# Mutating a minibinder against an IS110 family transposase

The target was an IS110 family transposase from Allobaculum, possibly a single domain of it.

Target sequence: MTIQIQKSVCAGLDVHKNNVYACVCCSVKDPKTNVDVLKLKSKKFRSNHTDLSEMCDWILEMTKKILKSQPHDPIDVYMESTGKYSTPVYNVCEEKKLIPHIVNPKHVRMITGQKTDQKDAAWIAELGINGLLRESYIPERRI

Starting binder sequence: PPDEEERYIYPFTPEQLKLTEEQIKKLLNGEEVEVDGVRLRFVFFNKKEGKVNLEVLNPEKYGFQ

Predicted starting complex, target first:
């Protein structure tokens, strides 16, 4: 078998001070072409706890809508370290039984190459579902 | 919700696309290219698999109906 980790769903988050942009990326088989296509849904949320909880629920709901009855592993959620702004997002994801990961922004830029200047939640989710992201050392996790 | 966005990204081999040099330059510059009615935008090149991942901007013309 290949060494590539194949996931059917992954989420990427672009965490800012007041907002979080979320993207759910699902790999589904296109019935006409018989290839695996990435279907991405994106939405913006505010950074308060209520809206972050809603964001996690949205990730779960979009996954269910796109994958339907297809079984899947717990959803890996990738975000770049943004200092103190990523910690509350990380914690809410854990509360909602998502699997959050902090990734190094330098590593994301190295994978992206020089042809795209956009670094957003969709891009992070694309890298994650293809097994291209390497988790940096986990910062503190608060319970 | 009206603020949601949906995107479709397909893998292609070089043999599937048969792009001209001009189309390749446009894609690498972030411009749209149209091939046989399919609107394409470059996302990234998967060196491990030798495939290029392109966003299909009009997926109804390529795979989904």
């Amino acid at each position: 078998m290949t060494i590539q980790i194949q996931k059917s769903v992954c989420a990427g988050l672009d965490v800012h001070k007041n907002n979080v942009y979320a993207c759910v990326c699902c790999s589904v088989k296109d019935p006409k072409t018989n290839v695996d296509v990435l279907k991405l849904k994106s939405k913006k949320f505010r950074s308060n706890h209520t809206d972050l909880s809603e964001m996690c629920d949205w990730i779960l709901e979009m996954t269910k809508k796109i994958l339907k009855s297809q079984p899947h592993d717990p959803i890996d959620v990738y975000m770049e370290s943004t200092g103190k702004y990523s910690t509350p997002v990380y914690n809410v994801c854990e509360e909602k039984k998502l699997i959050p990961h902090i990734v190094n922004p330098k590593h994301v830029r190295m994978i992206t190459g020089q042809k795209t200047d956009q670094k957003d939640a969709a891009w992070i989710a694309e890298l994650g579902i293809n097994g291209l992201l390497r988790e940096s050392y986990i910062p503190e996790r608060r319970i | 919700p009206p603020d949601e966005e949906e995107r479709y990204i397909y893998p292609f081999t070089p043999e599937q696309l048969k792009l001209t040099e001009e189309q390749i330059k446009k894609l690498l510059n972030g411009e749209e290219v149209e091939v046989d009615g399919v609107r394409l935008r470059f996302v990234f090149f998967n060196k491990k698999e030798g495939k290029v991942n392109l966003e299909v901007l009009n997926p109804e013309k390529y795979g989904f109906q």

All structures and binding outcomes described here were computed, and none was measured.

## The binder's first strand and the loop before it

Trial 1 made Y10→M in the binder's first strand, which was predicted to diminish binding. The tyrosine had hydrogen-bonded to target D30 and rested against D30, V35 and V37. The methionine variant could not be placed reliably on the target, so there were no new contacts to explain the result. The starting sequence remained the working design.

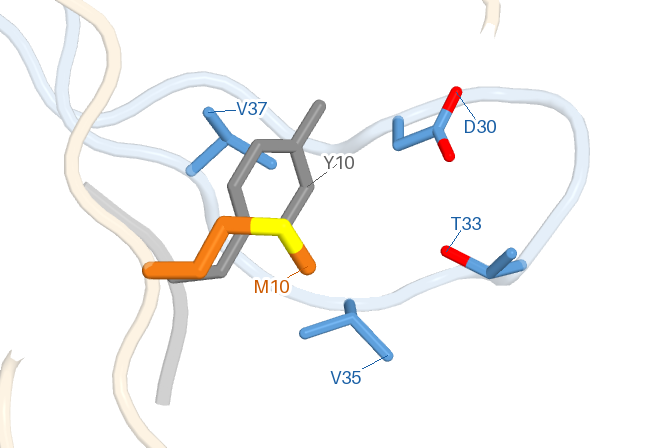
Y10→M near target D30, T33, V35 and V37, with the old side chain in gray, the new one in orange and target residues in blue. Throughout, dashed lines are the polar contacts of just the one model drawn; the text counts only contacts that most of the models share.

Trial 2, E6→N in the same strand, was expected to hurt. The glutamate had lain against target K39 and K41 and formed salt bridges with both. The variant's pose was uncertain, but a shorter, neutral amide would plausibly be a poorer partner for the positively charged lysines.

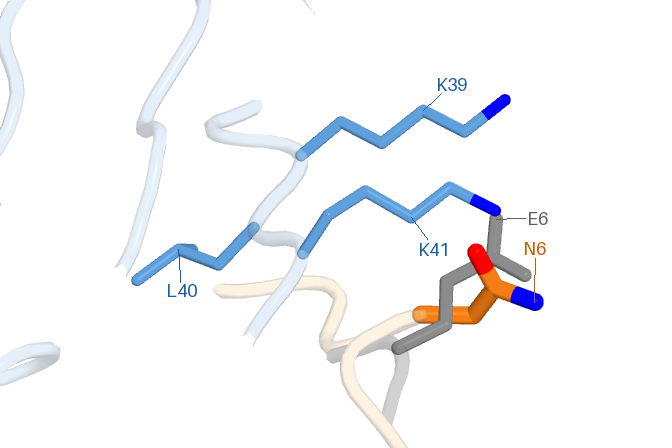
E6→N, with the variant laid onto the earlier design's pose, beside target K39, L40 and K41.

Trial 3 tested Y10→F, and the mutation was predicted to be damaging. Phenylalanine keeps the ring that had met target V35 and V37 but lacks the hydroxyl that had bonded to D30. Methionine lacks it too, which suggested that the bond mattered in the starting design, although neither variant gave a dependable structure to confirm this.

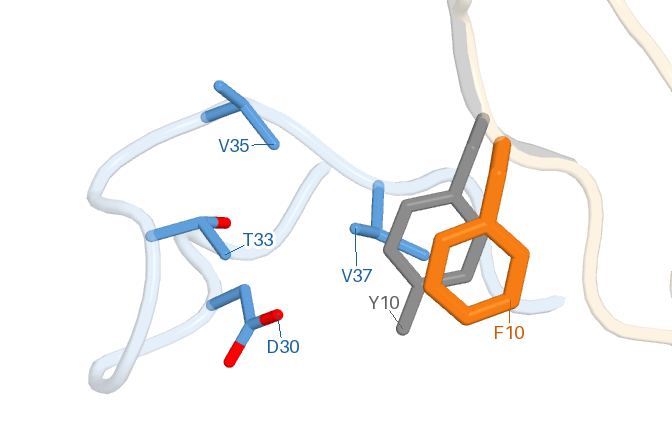
Y10→F beside target D30, T33, V35 and V37.

In trial 4, Y8→W was predicted to be tolerated, leaving binding about the same. This first-strand tyrosine had leaned on target K39, and another aromatic ring could presumably cover the lysine's hydrocarbon stem as well. The tryptophan's placement was unresolved, and the working design kept Y8.

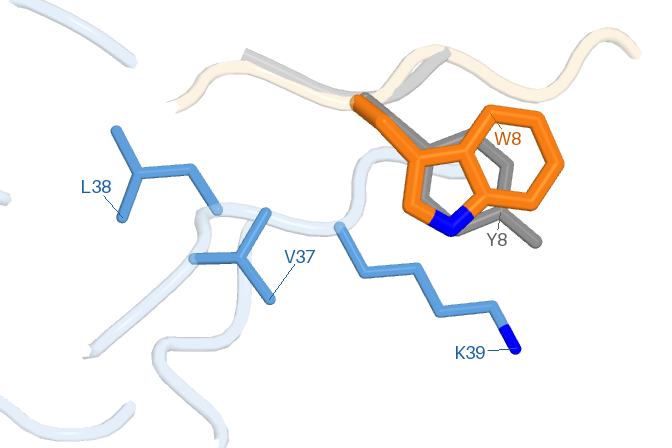
Y8→W beside target V37, L38 and K39.

Trial 5 combined E4→S/P11→S, a pair predicted to diminish binding. Binder E4, in the loop before the first strand, had sat against target K43, formed a salt bridge with it and hydrogen-bonded to target W58. Binder P11, in the strand, had only grazed target D36. Serine has neither the charge nor the reach of glutamate, making position 4 a plausible cause. With the mutations made together and no trustworthy pose, however, the loss could not be assigned to either.

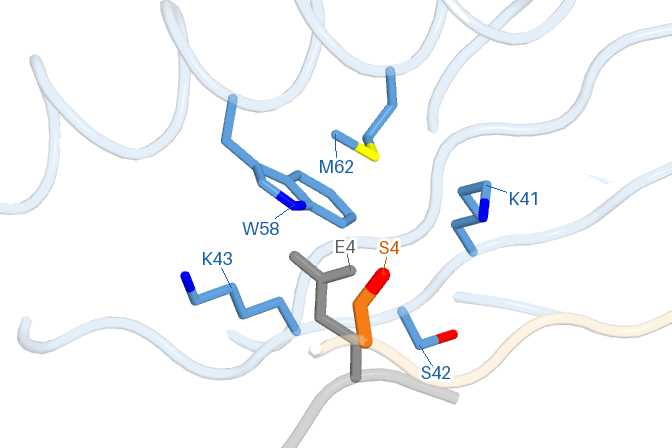
E4→S among target K41, S42, K43, W58 and M62.

## Around target D36, W123 and E126

Trial 6 introduced P11→L, which was predicted to boost binding. Where proline had hardly reached target D36, leucine made a backbone-to-backbone hydrogen bond with it and settled against both D36 and L38. Proline has no backbone amide hydrogen to donate, so replacing it probably let the pairing between binder and target strands run further, while the leucine side chain added nonpolar contact.

Elsewhere, binder F12 gained contact with target V35, and binder K51 formed a salt bridge with target D36. Contacts were lost between binder I9 and target E126, and between binder V43 and target W123. This variant became the working design.

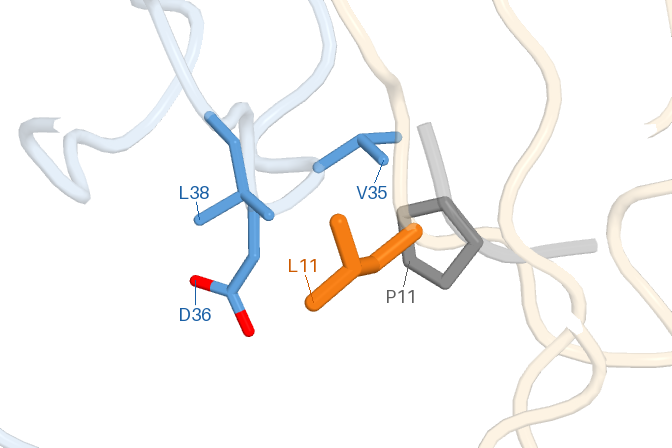
P11→L beside target V35, D36 and L38.

Trial 7, F44→Q in the binder's third strand, was expected to neither help nor hurt. Phenylalanine had touched target W123 and L132, whereas glutamine retained only W123, and a hydrogen bond from binder N53 to target E126 also disappeared. The contacts did not explain why these losses cost so little, though an aromatic ring seemed dispensable here. The working design kept F44.

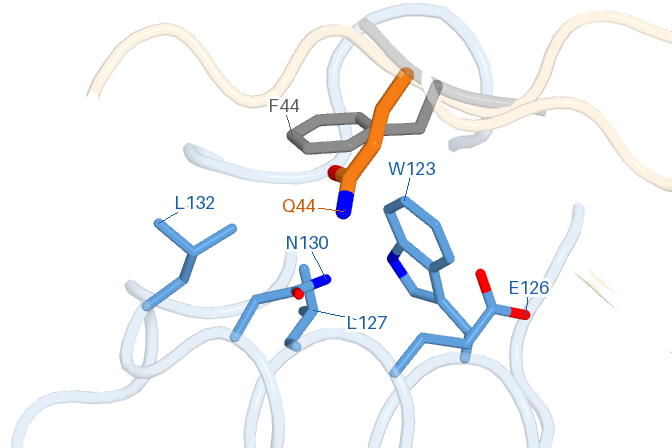
F44→Q among target W123, E126, L127, N130 and L132.

Trial 8 paired V43→K/K51→R, in the binder's third and fourth strands, and the combination was predicted to be advantageous. Valine had only brushed target E126, while the longer, positively charged lysine formed a salt bridge with it. Arginine at binder position 51 preserved the existing salt bridge to target D36.

Binder I9 also gained contact with target L38 and E126, and binder N46 hydrogen-bonded to the backbone of target N130. Near the binder's C-terminus, Y62 lost contact with target T33, and F64 lost both its contact with target V28 and its backbone hydrogen bond to target D30. The new charge pair was a reasonable explanation for the gain, but neither mutation was tested alone. Both were carried into the working design alongside L11.

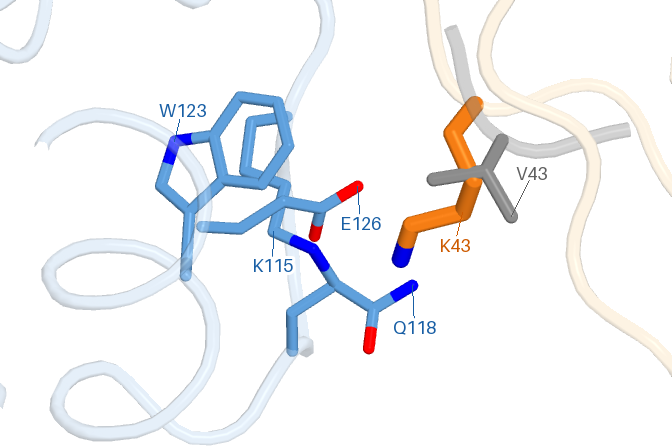
V43→K near target K115, Q118, W123 and E126.

## Side chains facing target V35, V37 and K39

In trial 9, Y10→K was predicted to diminish binding sharply. In the working design, the tyrosine still hydrogen-bonded to target D30 and lay against V35 and V37. Lysine might in principle have paired with the aspartate, but no reliable pose emerged. A charged group may have been poorly suited to a site beside the nonpolar valines.

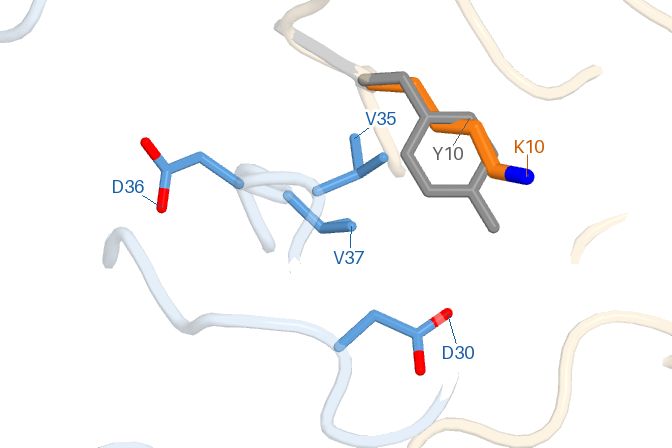
Y10→K beside target D30, V35, D36 and V37.

Trial 10 made F12→Q, further along the first strand, and was expected to hurt badly. The phenylalanine had covered target V35, a contact that appeared with the leucine at binder position 11. The glutamine variant's position on the target was uncertain, but a polar amide would probably shield a valine less favorably than a hydrophobic ring does.

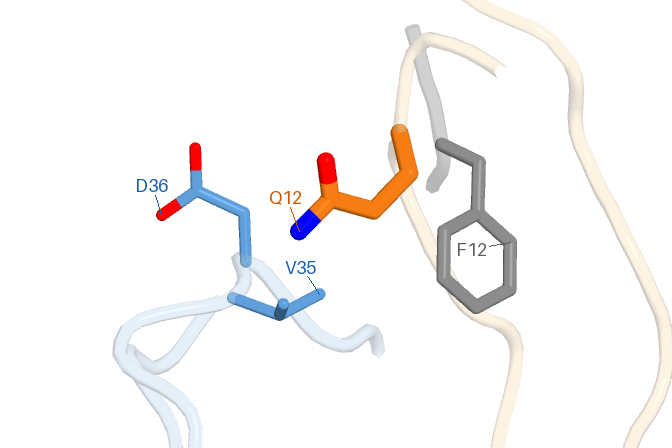
F12→Q beside target V35 and D36.

Trial 11 repeated Y8→W on the current working design, where it was predicted to be severely damaging. Tyrosine now touched target V37 as well as K39, and tryptophan kept only K39. The larger ring may have fitted less well in the altered interface, though the lost contact alone hardly explained so large a drop. A mutation tolerated in trial 4 had become costly once other binder positions changed.

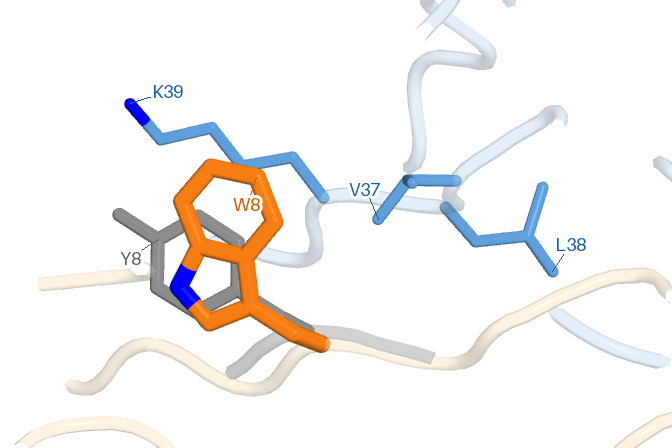
Y8→W near target V37, L38 and K39.

## Near target N130 and along the paired strands

Trial 12 placed E49→M in the loop between the binder's third and fourth strands, and it was predicted to be tolerated with no clear change. Glutamate had made only glancing contact with target I5 and N130, while methionine rested against target Q6 and N130. Laying a nonpolar side chain on these polar residues apparently added little, and the mutation was not carried forward.

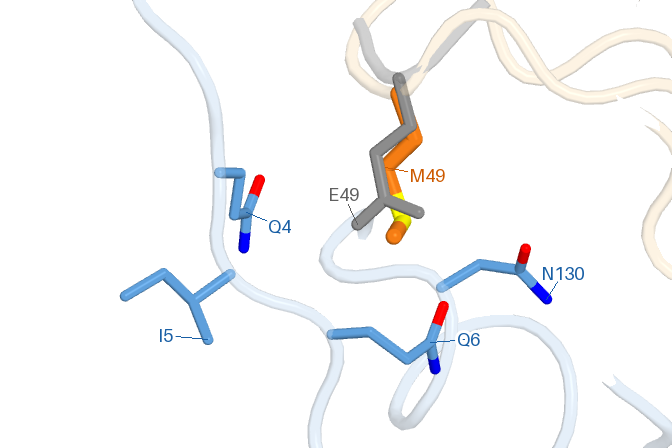
E49→M near target Q4, I5, Q6 and N130.

Trial 13, R7→M in the first strand, was predicted to diminish binding greatly. In the working design, the arginine's contact was a backbone-to-backbone hydrogen bond with target L40. Methionine could also make that bond, so the contacts did not explain the result, and the variant had no dependable pose. Binder R7 had formed a salt bridge with target E126 in the starting design, hinting that its positive charge was useful here.

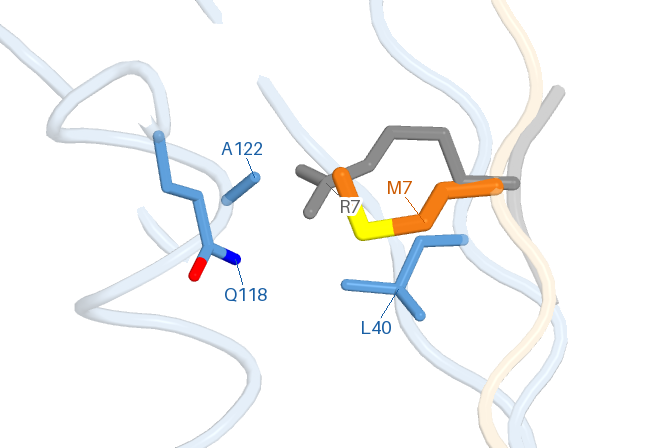
R7→M near target L40, Q118 and A122.

With N46→I in the third strand, trial 14 was expected to hurt considerably. The asparagine had hydrogen-bonded to both the backbone and the side chain of target N130. Isoleucine's branched hydrocarbon side chain can make neither bond. Their loss was a likely cause, although the variant could not be modelled on the target with confidence.

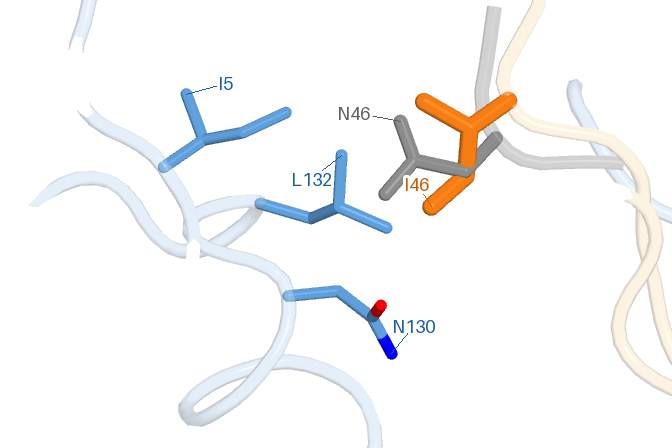
N46→I beside target I5, N130 and L132.

Trial 15 combined R7→E/Y10→W, and the pair was predicted to be highly damaging. Binder R7 had paired through its backbone with target L40, and binder Y10 had engaged target D30, V35 and V37. The new contacts could not be established. Reversing the charge at position 7 may have repelled target E126, consistent with the poor result of removing that charge in trial 13. The bulky tryptophan could also have contributed, and the effects were not separable.

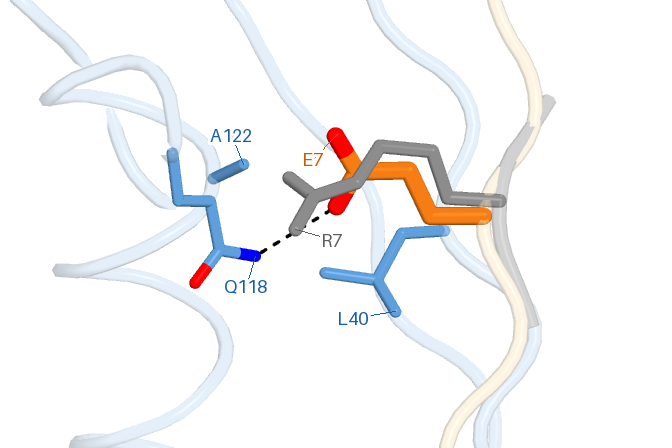
R7→E near target L40, Q118 and A122.

Trial 16 applied Y10→M to the working design and was predicted to boost binding strongly. Methionine kept the contact with target V35 but gave up tyrosine's contact with target V37 and its hydrogen bond to target D30. Binder Y8 also lost contact with V37. These losses did not account for the gain.

The same mutation had been predicted to hurt in trial 1, before L11, K43 and R51 were present in the binder. One possibility was that the extended strand pairing and added salt bridges made the bond to D30 dispensable, letting a flexible nonpolar side chain fit more comfortably than a rigid ring. The mutation was kept.

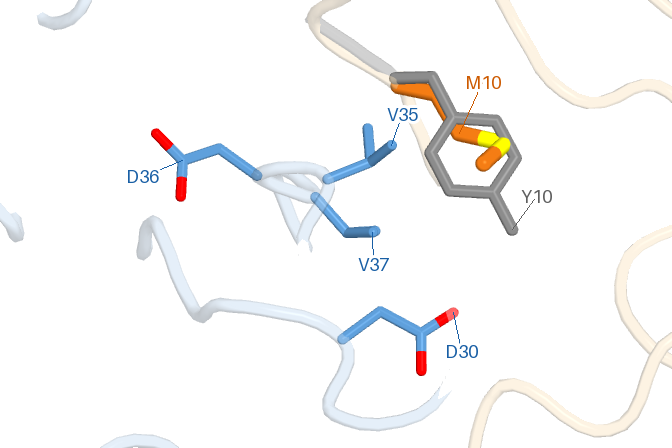
Y10→M beside target D30, V35, D36 and V37.

## The whole interface

The best design came from trial 16 and carried Y10→M/P11→L/V43→K/K51→R. It was predicted to bind far better than the starting design, and its interface was modelled with confidence.

Final binder sequence: PPDEEERYIMLFTPEQLKLTEEQIKKLLNGEEVEVDGVRLRFKFFNKKEGRVNLEVLNPEKYGFQ

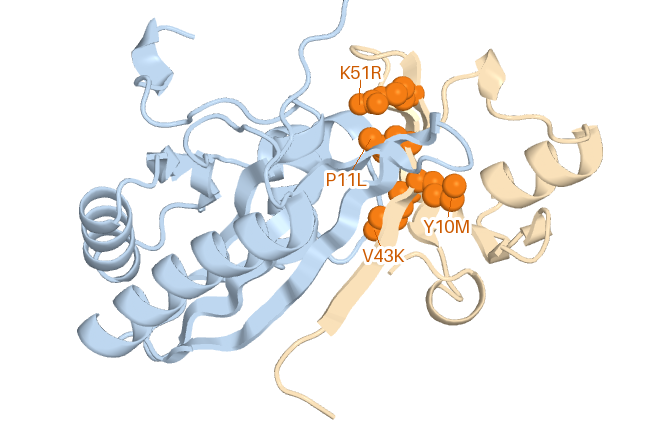
The whole final complex, with the target in pale blue, the binder in pale orange and the side chains that differ from the start as orange spheres.

The predictions favored a binder that pairs a strand with the target's own, with binder positions 5, 7, 9 and 11 making backbone hydrogen bonds to target S42, L40, L38 and D36, respectively. Leucine was preferred to proline at position 11. Nonpolar side chains accompanied the pairing: binder I9 and L11 met target L38, while binder M10 and F12 met target V35. Methionine was favored at position 10 only with the other retained mutations present, and tyrosine was preferred there in the starting design.

Around that strand, the favored design matched the target's charges. Binder E4 and E6 faced target K43 and K41, binder R7 and K43 faced target E126, and binder R51 faced target D36. Binder N46 supplied a polar amide for hydrogen bonds to target N130. Binder F44 lay against target W123 and L132, but glutamine was tolerated there, as was methionine at loop position 49.

The predictions disfavored removing the charge at binder position 6 or 7, placing lysine at 10 or glutamine at 12, and replacing N46 with isoleucine. Tryptophan at position 8 was also disfavored once L11, K43 and R51 were present. Because the preferences at positions 8 and 10 shifted with the rest of the binder, mutations there were best judged in the design that would carry them.